The target was a GntR family DNA-binding transcriptional regulator from Eubacteriales: MTKKSLKSQAYNNIKEKIISCEYSPGMLLNEEILCETFNVSRTPIRDALSRLEQEGLITIRPKKGIIVSSLSISEVNNLFELRLLLEPYSIQNYGYTLDENVLMDYYQKFLRMDLTRDSKNFFVIDDNFHDFLNNAVPNHYIQENFKIINNQNQRIRIITGQRAVQRLEDTRSEHLAIVKACVKKDWKAAAEAMYEHLLQSKNATFEMLLSRDDLLLNT

The starting binder was a nanobody, numbered here sequentially along its chain: QVQLVESGGGLVQPGGSLRLSCAASGFDPERYTTEFMGWFRQAPGQGLEAVAAIIGNSDFTYYADSVKGRFTISRDNSKNTLYLQMNSLRAEDTAVYYCAAGLSDYEDRYSPERYWGQGTLVTVSS

In silico complex, binder last:
């Protein structure tokens, strides 16, 4: 049996470059260059591009070509609106299905985390924690939106760079509040803790986006 | 030509109030999305700090922690003017205040271009 189809490999390769921002927001992609870069023919590339467009990672314009989806301040604001609608709702209505042992594992991970030197490990654990919470939801339309959220959050994190240690400590406390409420099976409190976390995350994200170095008047 | 012109700066005693205005012109809403309009400040020997911003078209407002509860940003679309109401002023609010706007071509997703006013000095001193 072959390992993977060529279109599956093309999709994963292009997606990784978009999410890592190697293919930056707003970048124009070329189909022939993609074929050459990944050593595949047009059919698997076109199938991969169609799938990426359905996921919101590219936009195909008839006269402008293939454009990596934008990531602007207003787009980040739209994304947080969606997160505030869906993520607290998901905990409140489906949190009862979460595996308690996995919750306790996350509780210990957040307690033991060394935030002074390794923020990258924190973000991996953070992504996995949000995925764990969100995967409790059986509604496939909500799950499709969680895929969009996850892809864009990874790009936002790369664009905004590192966080100050105090913000990482505050985020750890916010996550502990969520997990603690989940362990007590207080789903209303867990949803409220998620909502507060998202508001704080939103404010911190805009602080970083507004303070980017192209705002320095002395340069 | 996008232009931003600040006014309303000056000398004020601690605990006082000032209202900054920023008259904006030259924006083409048919071509560009306004990402934000906001106020930034730079105290002597300090870096530039975002003070307050309206994100998008008046849907969400950002405030720095140091000014929350004391400053209010607002926009009058009919006059294309951005305001910053500064109350309970403190000595550490002393800075040059700049009006700024971030614009992007909504469909092409470039790095947003940022446009700046010339700045207005606010001095808070007893």
């Amino acid at each position: 049996m072959t390992k993977k189809s060529l279109k599956s490999q093309a999709y994963n390769n292009i997606k990784e470059k978009i999410i890592s921002c190697e293919y930056s927001p707003g970048m124009l992609l070329n189909e022939e260059i993609l074929c050459e870069t990944f050593n595949v023919s047009r059919t698997p590339i076109r199938d991969a591009l169609s799938r990426l467009e359905q996921e919101g990672l590219i936009t195909i314009r008839p006269k402008k070509g293939i454009i990596v989806s934008s990531l602007s301040i207003s787009e980040v604001n739209n994304l947080f609106e969606l997160r505030l609608l869906l993520e607290p709702y998901s905990i409140q209505n489906y949190g009862y299905t979460l595996d308690e042992n996995v919750l306790m594992d996350y509780y210990q991970k957040f307690l033991r985390m060394d935030l002074t030197r390794d923020s990258k490990n924190f973000f991996v654990i953070d992504d996995n924690f949000h995925d764990f919470l969100n995967n409790a939801v059986p509604n496939h339309y909500i799950q499709e939106n969680f895929k969009i959220i996850n892809n864009q959050n990874q790009r936002i994190r790369i664009i905004t760079g590192q966080r100050a240690v105090q913000r990482l400590e505050d985020t750890r406390s916010e996550h502990l509040a969520i997990v603690k409420a989940c362990v007590k099976k207080d789903w209303k409190a867990a949803a409220e803790a998620m909502y507060e976390h998202l508001l704080q995350s939103k404010n911190a994200t805009f602080e970083m986006l507004l303070s980017r170095d192209d705002l320095l008047l002395n340069t | 030509q996008v232009q931003l012109v600040e006014s309303g700066g000056g000398l004020v005693q601690p605990g006082g109030s000032l209202r900054l205005s920023c008259a904006a012109s030259g924006f083409d809403p048919e071509r560009y999305t306004t990402e934000f309009m906001g106020w930034f400040r730079q105290a002597p020997g300090q870096g530039l700090e975002a003070v307050a911003a309206i994100i998008g078209n008046s849907d969400f407002t950002y405030y720095a922690d140091s000014v929350k509860g004391r400053f209010t940003i607002s926009r009058d679309n009919s006059k294309n003017t951005l305001y910053l109401q500064m109350n309970s002023l403190r000595a550490e609010d002393t800075a040059v205040y700049y009006c700024a706007a971030g614009l992007s071509d909504y469909e092409d997703r470039y790095s947003p271009e940022r446009y700046w006013g010339q700045g207005t000095l606010v001095t808070v001193s007893s």

All structures and binding outcomes below were computed predictions, and none was measured in an experiment.

The first variant, R114G, was predicted to bind far worse than the starting design, which remained the incumbent, or best so far. The binder's Arg114, in CDR3, had hydrogen-bonded to the backbone of target Leu209 and Leu210 and rested against Leu215. With glycine, the complex could not be modelled reliably. Arginine can donate several hydrogen bonds to backbone carbonyls, so removing it likely removed an anchor.

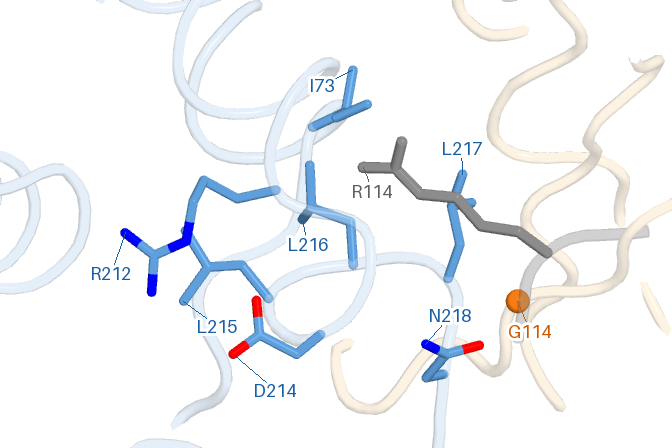
R114G is shown near target Ile73, Leu215 and Leu216, with the old side chain gray, the new residue orange and the target's residues blue. Only one of the repeated predictions is pictured each time, with dashes for its possible hydrogen bonds; the discussion ignores those that don't recur across predictions.

E35D, in CDR1, was predicted to improve binding. Like the glutamate, Asp35 hydrogen-bonded to target Ser72 and Ser74 and to the backbone of Ile73 and Ser74, but it also lay against Ile73. The pose shifted, bringing the binder's Pro112 against target Ser72. The shorter acid may have drawn the surfaces closer, and this variant became the incumbent.

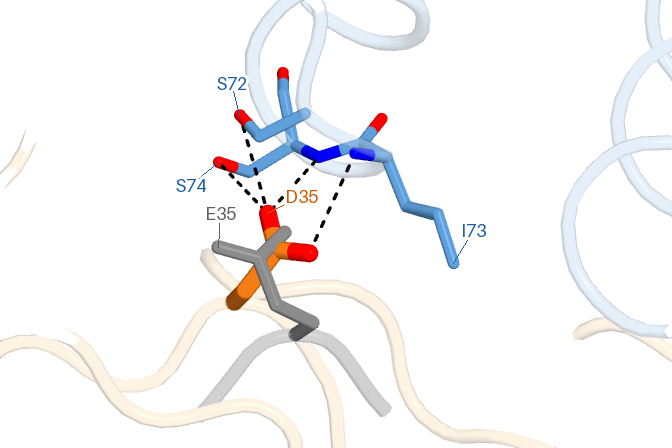
E35D is shown with target Ser72, Ile73 and Ser74.

With S111N in CDR3, the predicted interaction kept about the incumbent's strength. Serine had grazed target Gly26 and Ser70, and asparagine added only faint contact with Ile67 and Val68, apparently too little to matter. Ser111 stayed.

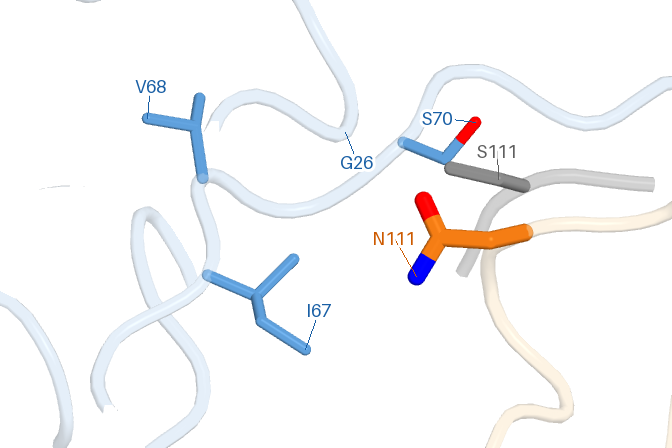
S111N is shown with target Gly26, Ile67, Val68 and Ser70.

Y110D, also in CDR3, left the binder on par with the incumbent in predicted binding. Tyrosine had leaned on target Arg61, Ile67 and Ser70, whereas aspartate formed a salt bridge with Arg61 and a hydrogen bond from its backbone to Ser70. The polar gains may have merely offset the lost packing, and Tyr110 was retained.

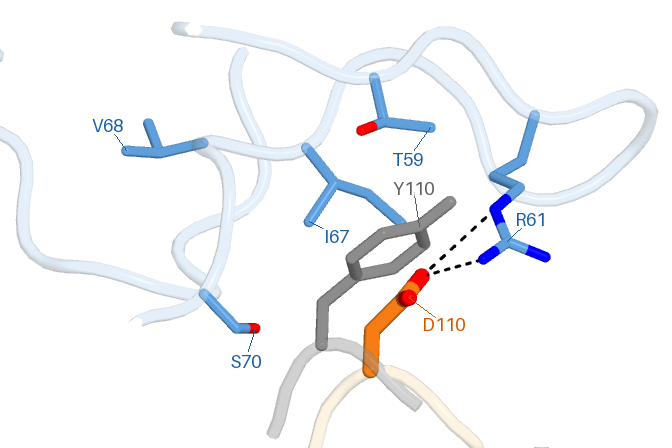
Y110D is shown with target Arg61, Ile67 and Ser70.

Together, F36I in CDR1 and D108N and P112S in CDR3 were predicted to impair binding severely. The binder's Phe36 had touched target Ile73 and Leu210, Asp108 had paired with target Lys64, and Pro112 had met target Ser72. The variant gave no dependable pose and was dropped, with no way to divide the blame.

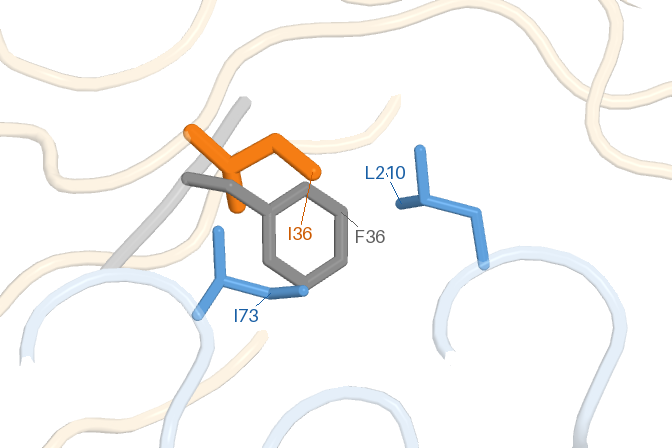
F36I is shown with target Ile73 and Leu210.

The R109P variant was predicted to hold roughly the incumbent's binding strength. This CDR3 arginine had no persistent partner on the target, and proline only brushed target Arg61. The loop seemed to tolerate a stiffer backbone, but the incumbent stood.

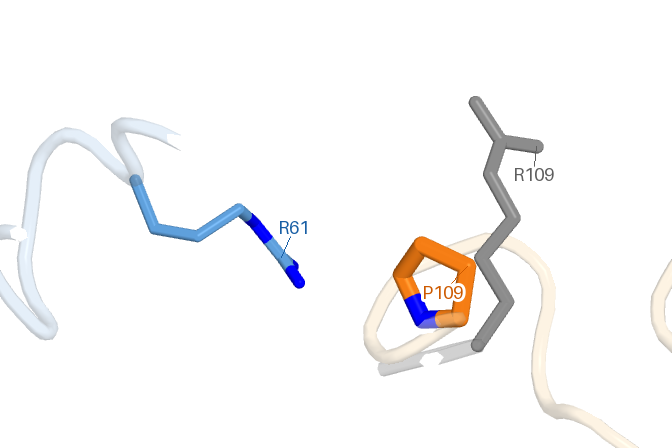
R109P is shown with target Arg61.

Y62N, in CDR2, made the binder inferior to the incumbent in modelled binding. Tyrosine had covered target Phe206, Glu207 and Leu210. Asparagine kept only Phe206, adding a hydrogen bond to the backbone of target Asn203, while the binder's Asp65 came near the like-charged target Glu207. One hydrogen bond likely could not repay the lost packing and possible repulsion, and Tyr62 stayed.

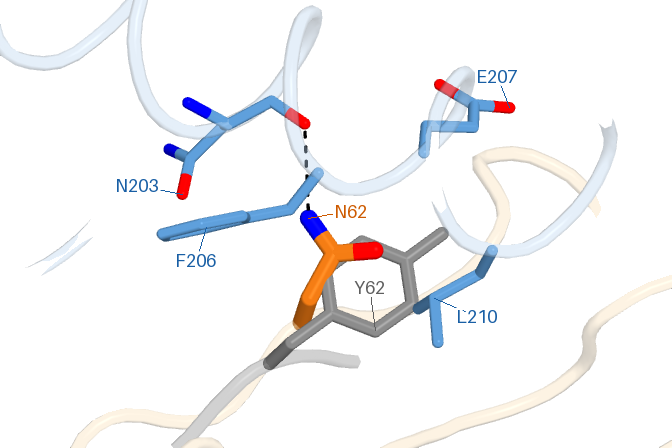
Y62N is shown with target Asn203, Phe206, Glu207 and Leu210.

Combining D35Y, R109Q and Y110Q was predicted to weaken binding greatly. No trustworthy pose emerged, and the variant was discarded. Replacing the binder's compact Asp35 with a bulky ring plausibly broke its hydrogen bonds to target Ser72 through Ser74. That effect was not isolated, however: although Arg109 had no lasting contact, Tyr110 had packed against the target.

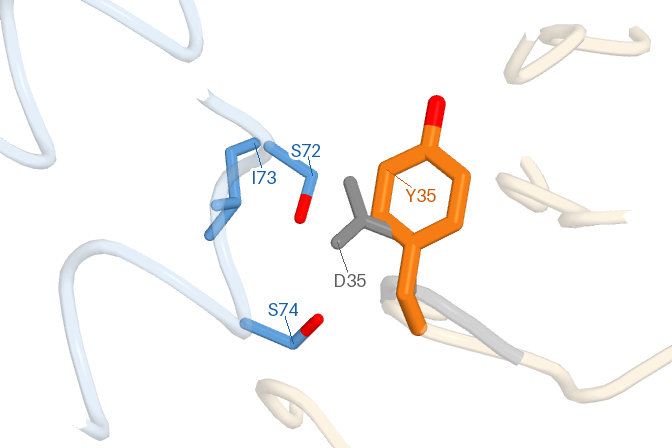
D35Y is shown with target Ser72, Ile73 and Ser74, the variant laid onto the earlier design's pose.

With I55H and Y62R in CDR2, plus R114Y, the predicted interaction lost much of its strength. The binder's Ile55 had nestled against target Ile73, Asn77 and Phe206, while Tyr62 and Arg114 had both engaged target Leu210. No reliable complex was found, perhaps because more polar groups faced a greasy patch just as the arginine's hydrogen bonds disappeared. None of the three was kept.

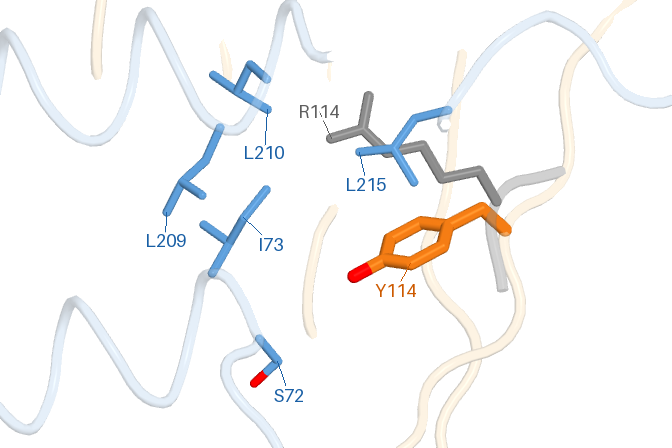
R114Y is shown with target Leu209, Leu210 and Leu215, the variant laid onto the earlier design's pose.

D108W left computed binding about level with the incumbent's. The aspartate's salt bridge to target Lys64 vanished, and tryptophan found no stable contact. Salt bridges often contribute little when water competes for the charges, which may have applied here. Asp108 was retained.

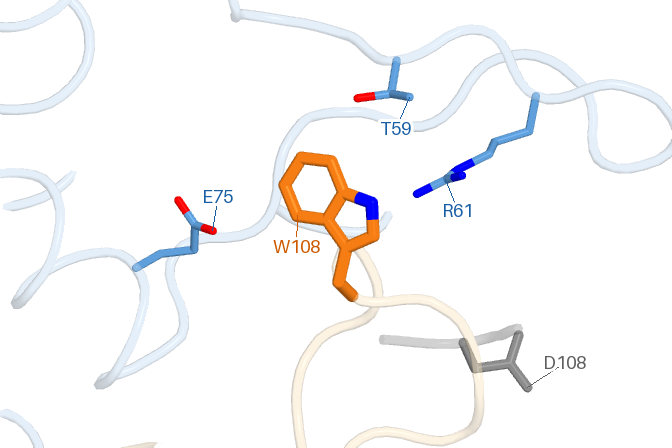
D108W is shown with target Thr59, Arg61 and Glu75, the old binder laid onto the new pose.

I55F, F60I and Y62N, all in CDR2, were together predicted to damage binding badly. All three original side chains had touched target Phe206, and the variant could not be placed with confidence. Y62N had been unfavorable alone, and reshaping its neighbors may have further spoiled the fit around that ring. The incumbent stood.

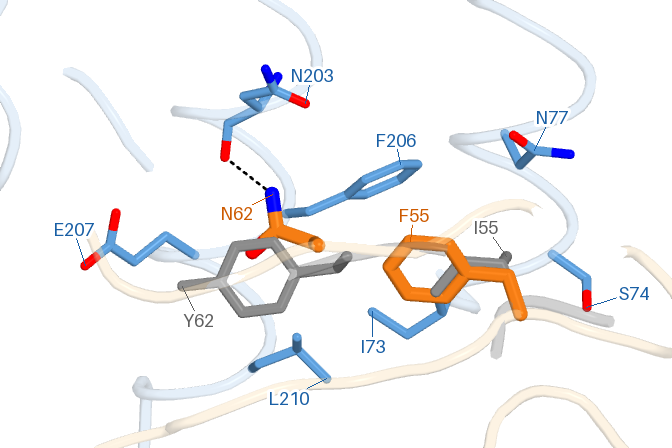
I55F and Y62N are shown with target Ile73, Asn77, Phe206 and Leu210.

The variant carrying Y62L, E107N and R114W lost considerable predicted strength against the incumbent. It gave no credible pose and was set aside. The binder's Glu107, in CDR3, had bonded to target Arg61 through its backbone, which asparagine could in principle also do. Losing the Tyr62 ring and Arg114 hydrogen bonds therefore seemed the likelier cause, though this was not isolated.

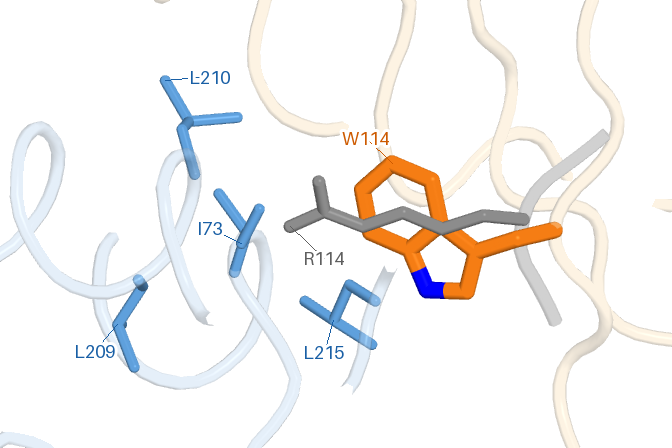
R114W is shown with target Leu209, Leu210 and Leu215, the variant laid onto the earlier design's pose.

F60T made the binder superior to the incumbent in predicted binding. Phenylalanine had lain against target Lys202 and Phe206, whereas threonine kept Phe206 and exchanged Lys202 for Asn77. A small, partly polar side chain may have fitted better between that aromatic ring and amide. This variant became the incumbent.

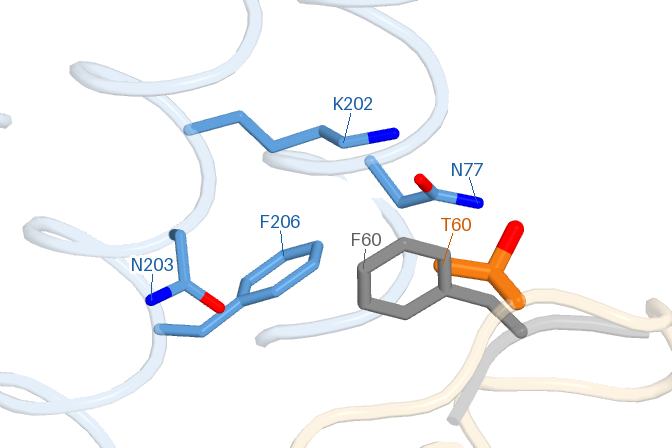
F60T is shown with target Asn77, Lys202 and Phe206.

S58G in CDR2, with R109P and S111A, was predicted to strengthen binding. Gly58 gave up a faint contact with target Asn77, Pro109 skimmed target Arg61 and Ser72, and Ala111 grazed only target Ser70. These contacts hardly explained the gain, but the binder's framework residues Phe40 and Trp116 now met target Leu216, suggesting an indirect effect of loop shape. All three substitutions entered the new incumbent, with none individually credited.

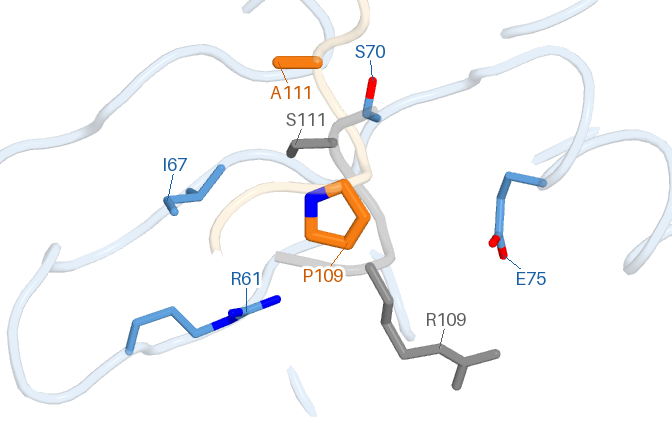
R109P and S111A are shown with target Arg61, Ile67, Ser70 and Glu75.

With F36Y, the modelled interaction lost strength against the incumbent. The ring still touched target Ile73 and Leu210, and the binder's Thr60 gained a hydrogen bond to target Asn77. However, framework Phe40 lost target Leu216, and framework Leu48 lost both Leu216 and Leu217. A hydroxyl in nonpolar surroundings may have disturbed the seating. Phe36 stayed.

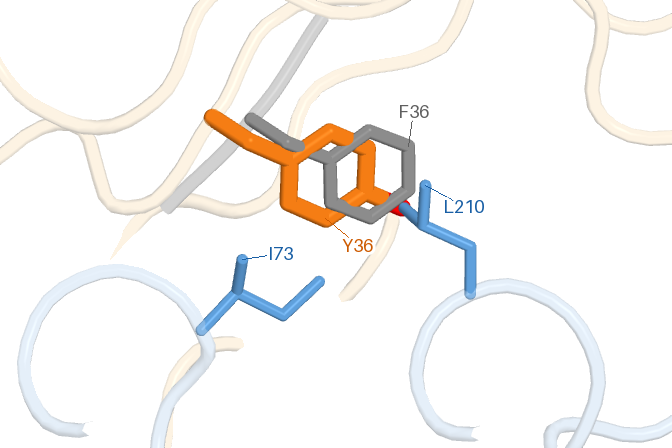
F36Y is shown with target Ile73 and Leu210.

D35R made the binder far inferior to the incumbent in computed binding. Arginine touched target Ser72 but made none of the aspartate's hydrogen bonds. The pose shifted, and although Thr60 bonded to target Asn77, the binder's Phe40 and Leu48 lost their contacts with the target's Leu216 and Leu217 loop. A long cation seemed ill suited to a site offering hydrogen bond donors, and Asp35 was kept.

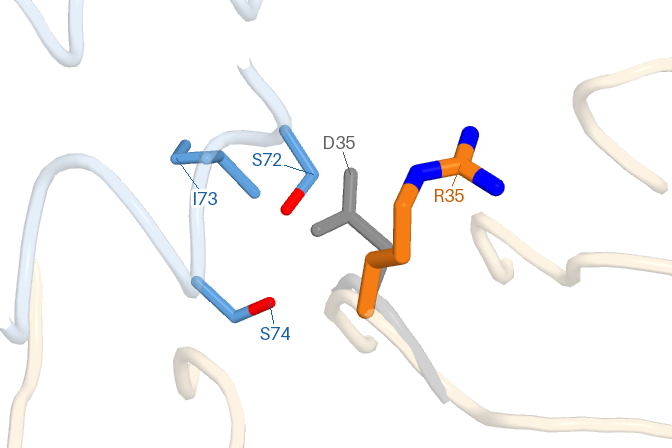
D35R is shown with target Ser72, Ile73 and Ser74.

R114K was predicted to impair binding. Lysine abandoned the backbone of target Leu209 and Leu210, bonding instead to that of Leu215 and touching Leu216. Thr60 again bonded to target Asn77, but the binder's Leu48 and Tyr98 lost target Leu217, and Tyr110 lost its backbone bond to target Ser70. Positive charge alone apparently could not replace arginine's branched, planar tip, and the incumbent stood.

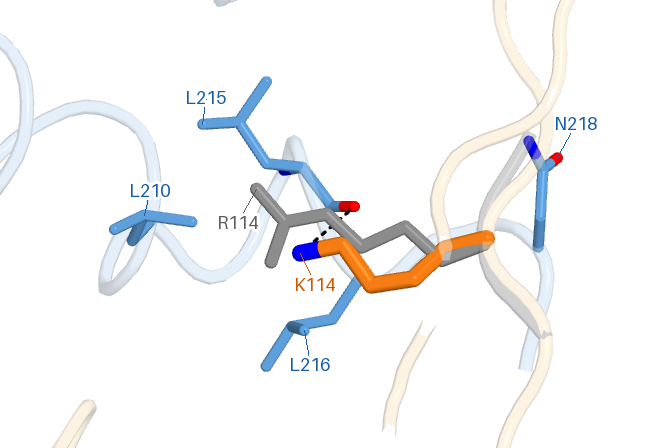
R114K is shown with target Leu210, Leu215 and Leu216, the old binder laid onto the new pose.

The best design carried E35D, S58G, F60T, R109P and S111A. Its interface was modelled with confidence, and it was predicted to bind far better than the start.

Its sequence was: QVQLVESGGGLVQPGGSLRLSCAASGFDPERYTTDFMGWFRQAPGQGLEAVAAIIGNGDTTYYADSVKGRFTISRDNSKNTLYLQMNSLRAEDTAVYYCAAGLSDYEDPYAPERYWGQGTLVTVSS

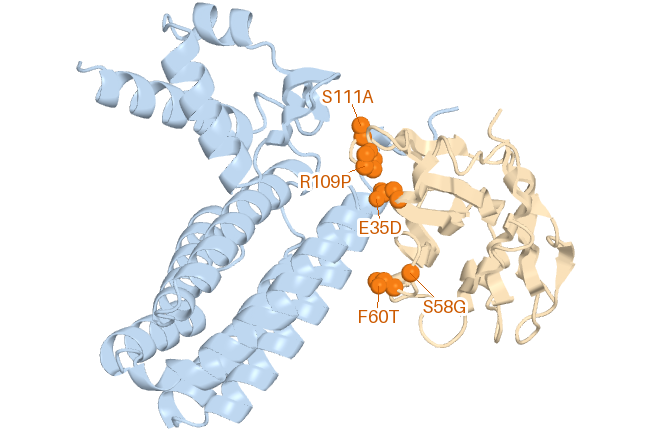
The final complex is shown with the target pale blue, the binder pale orange and side chains that differ from the start as orange spheres.

Overall, the predictions favored two polar anchors on the binder: a short acid at position 35 for target Ser72 through Ser74, and arginine at 114 for the backbone of target Leu209 and Leu210. They favored covering target Ile73, Phe206 and Leu210 with the binder's Phe36, Ile55 and Tyr62, alongside a small threonine at 60, while framework Phe40, Leu48, Tyr98 and Trp116 held target Leu216 and Leu217. Binder positions 108 to 111 tolerated the single substitutions tried, and Gly58, Pro109 and Ala111 helped as a group. The predictions argued against a long, positive residue at 35, an added hydroxyl at 36, a small polar residue at 62, and replacing Arg114, even with lysine.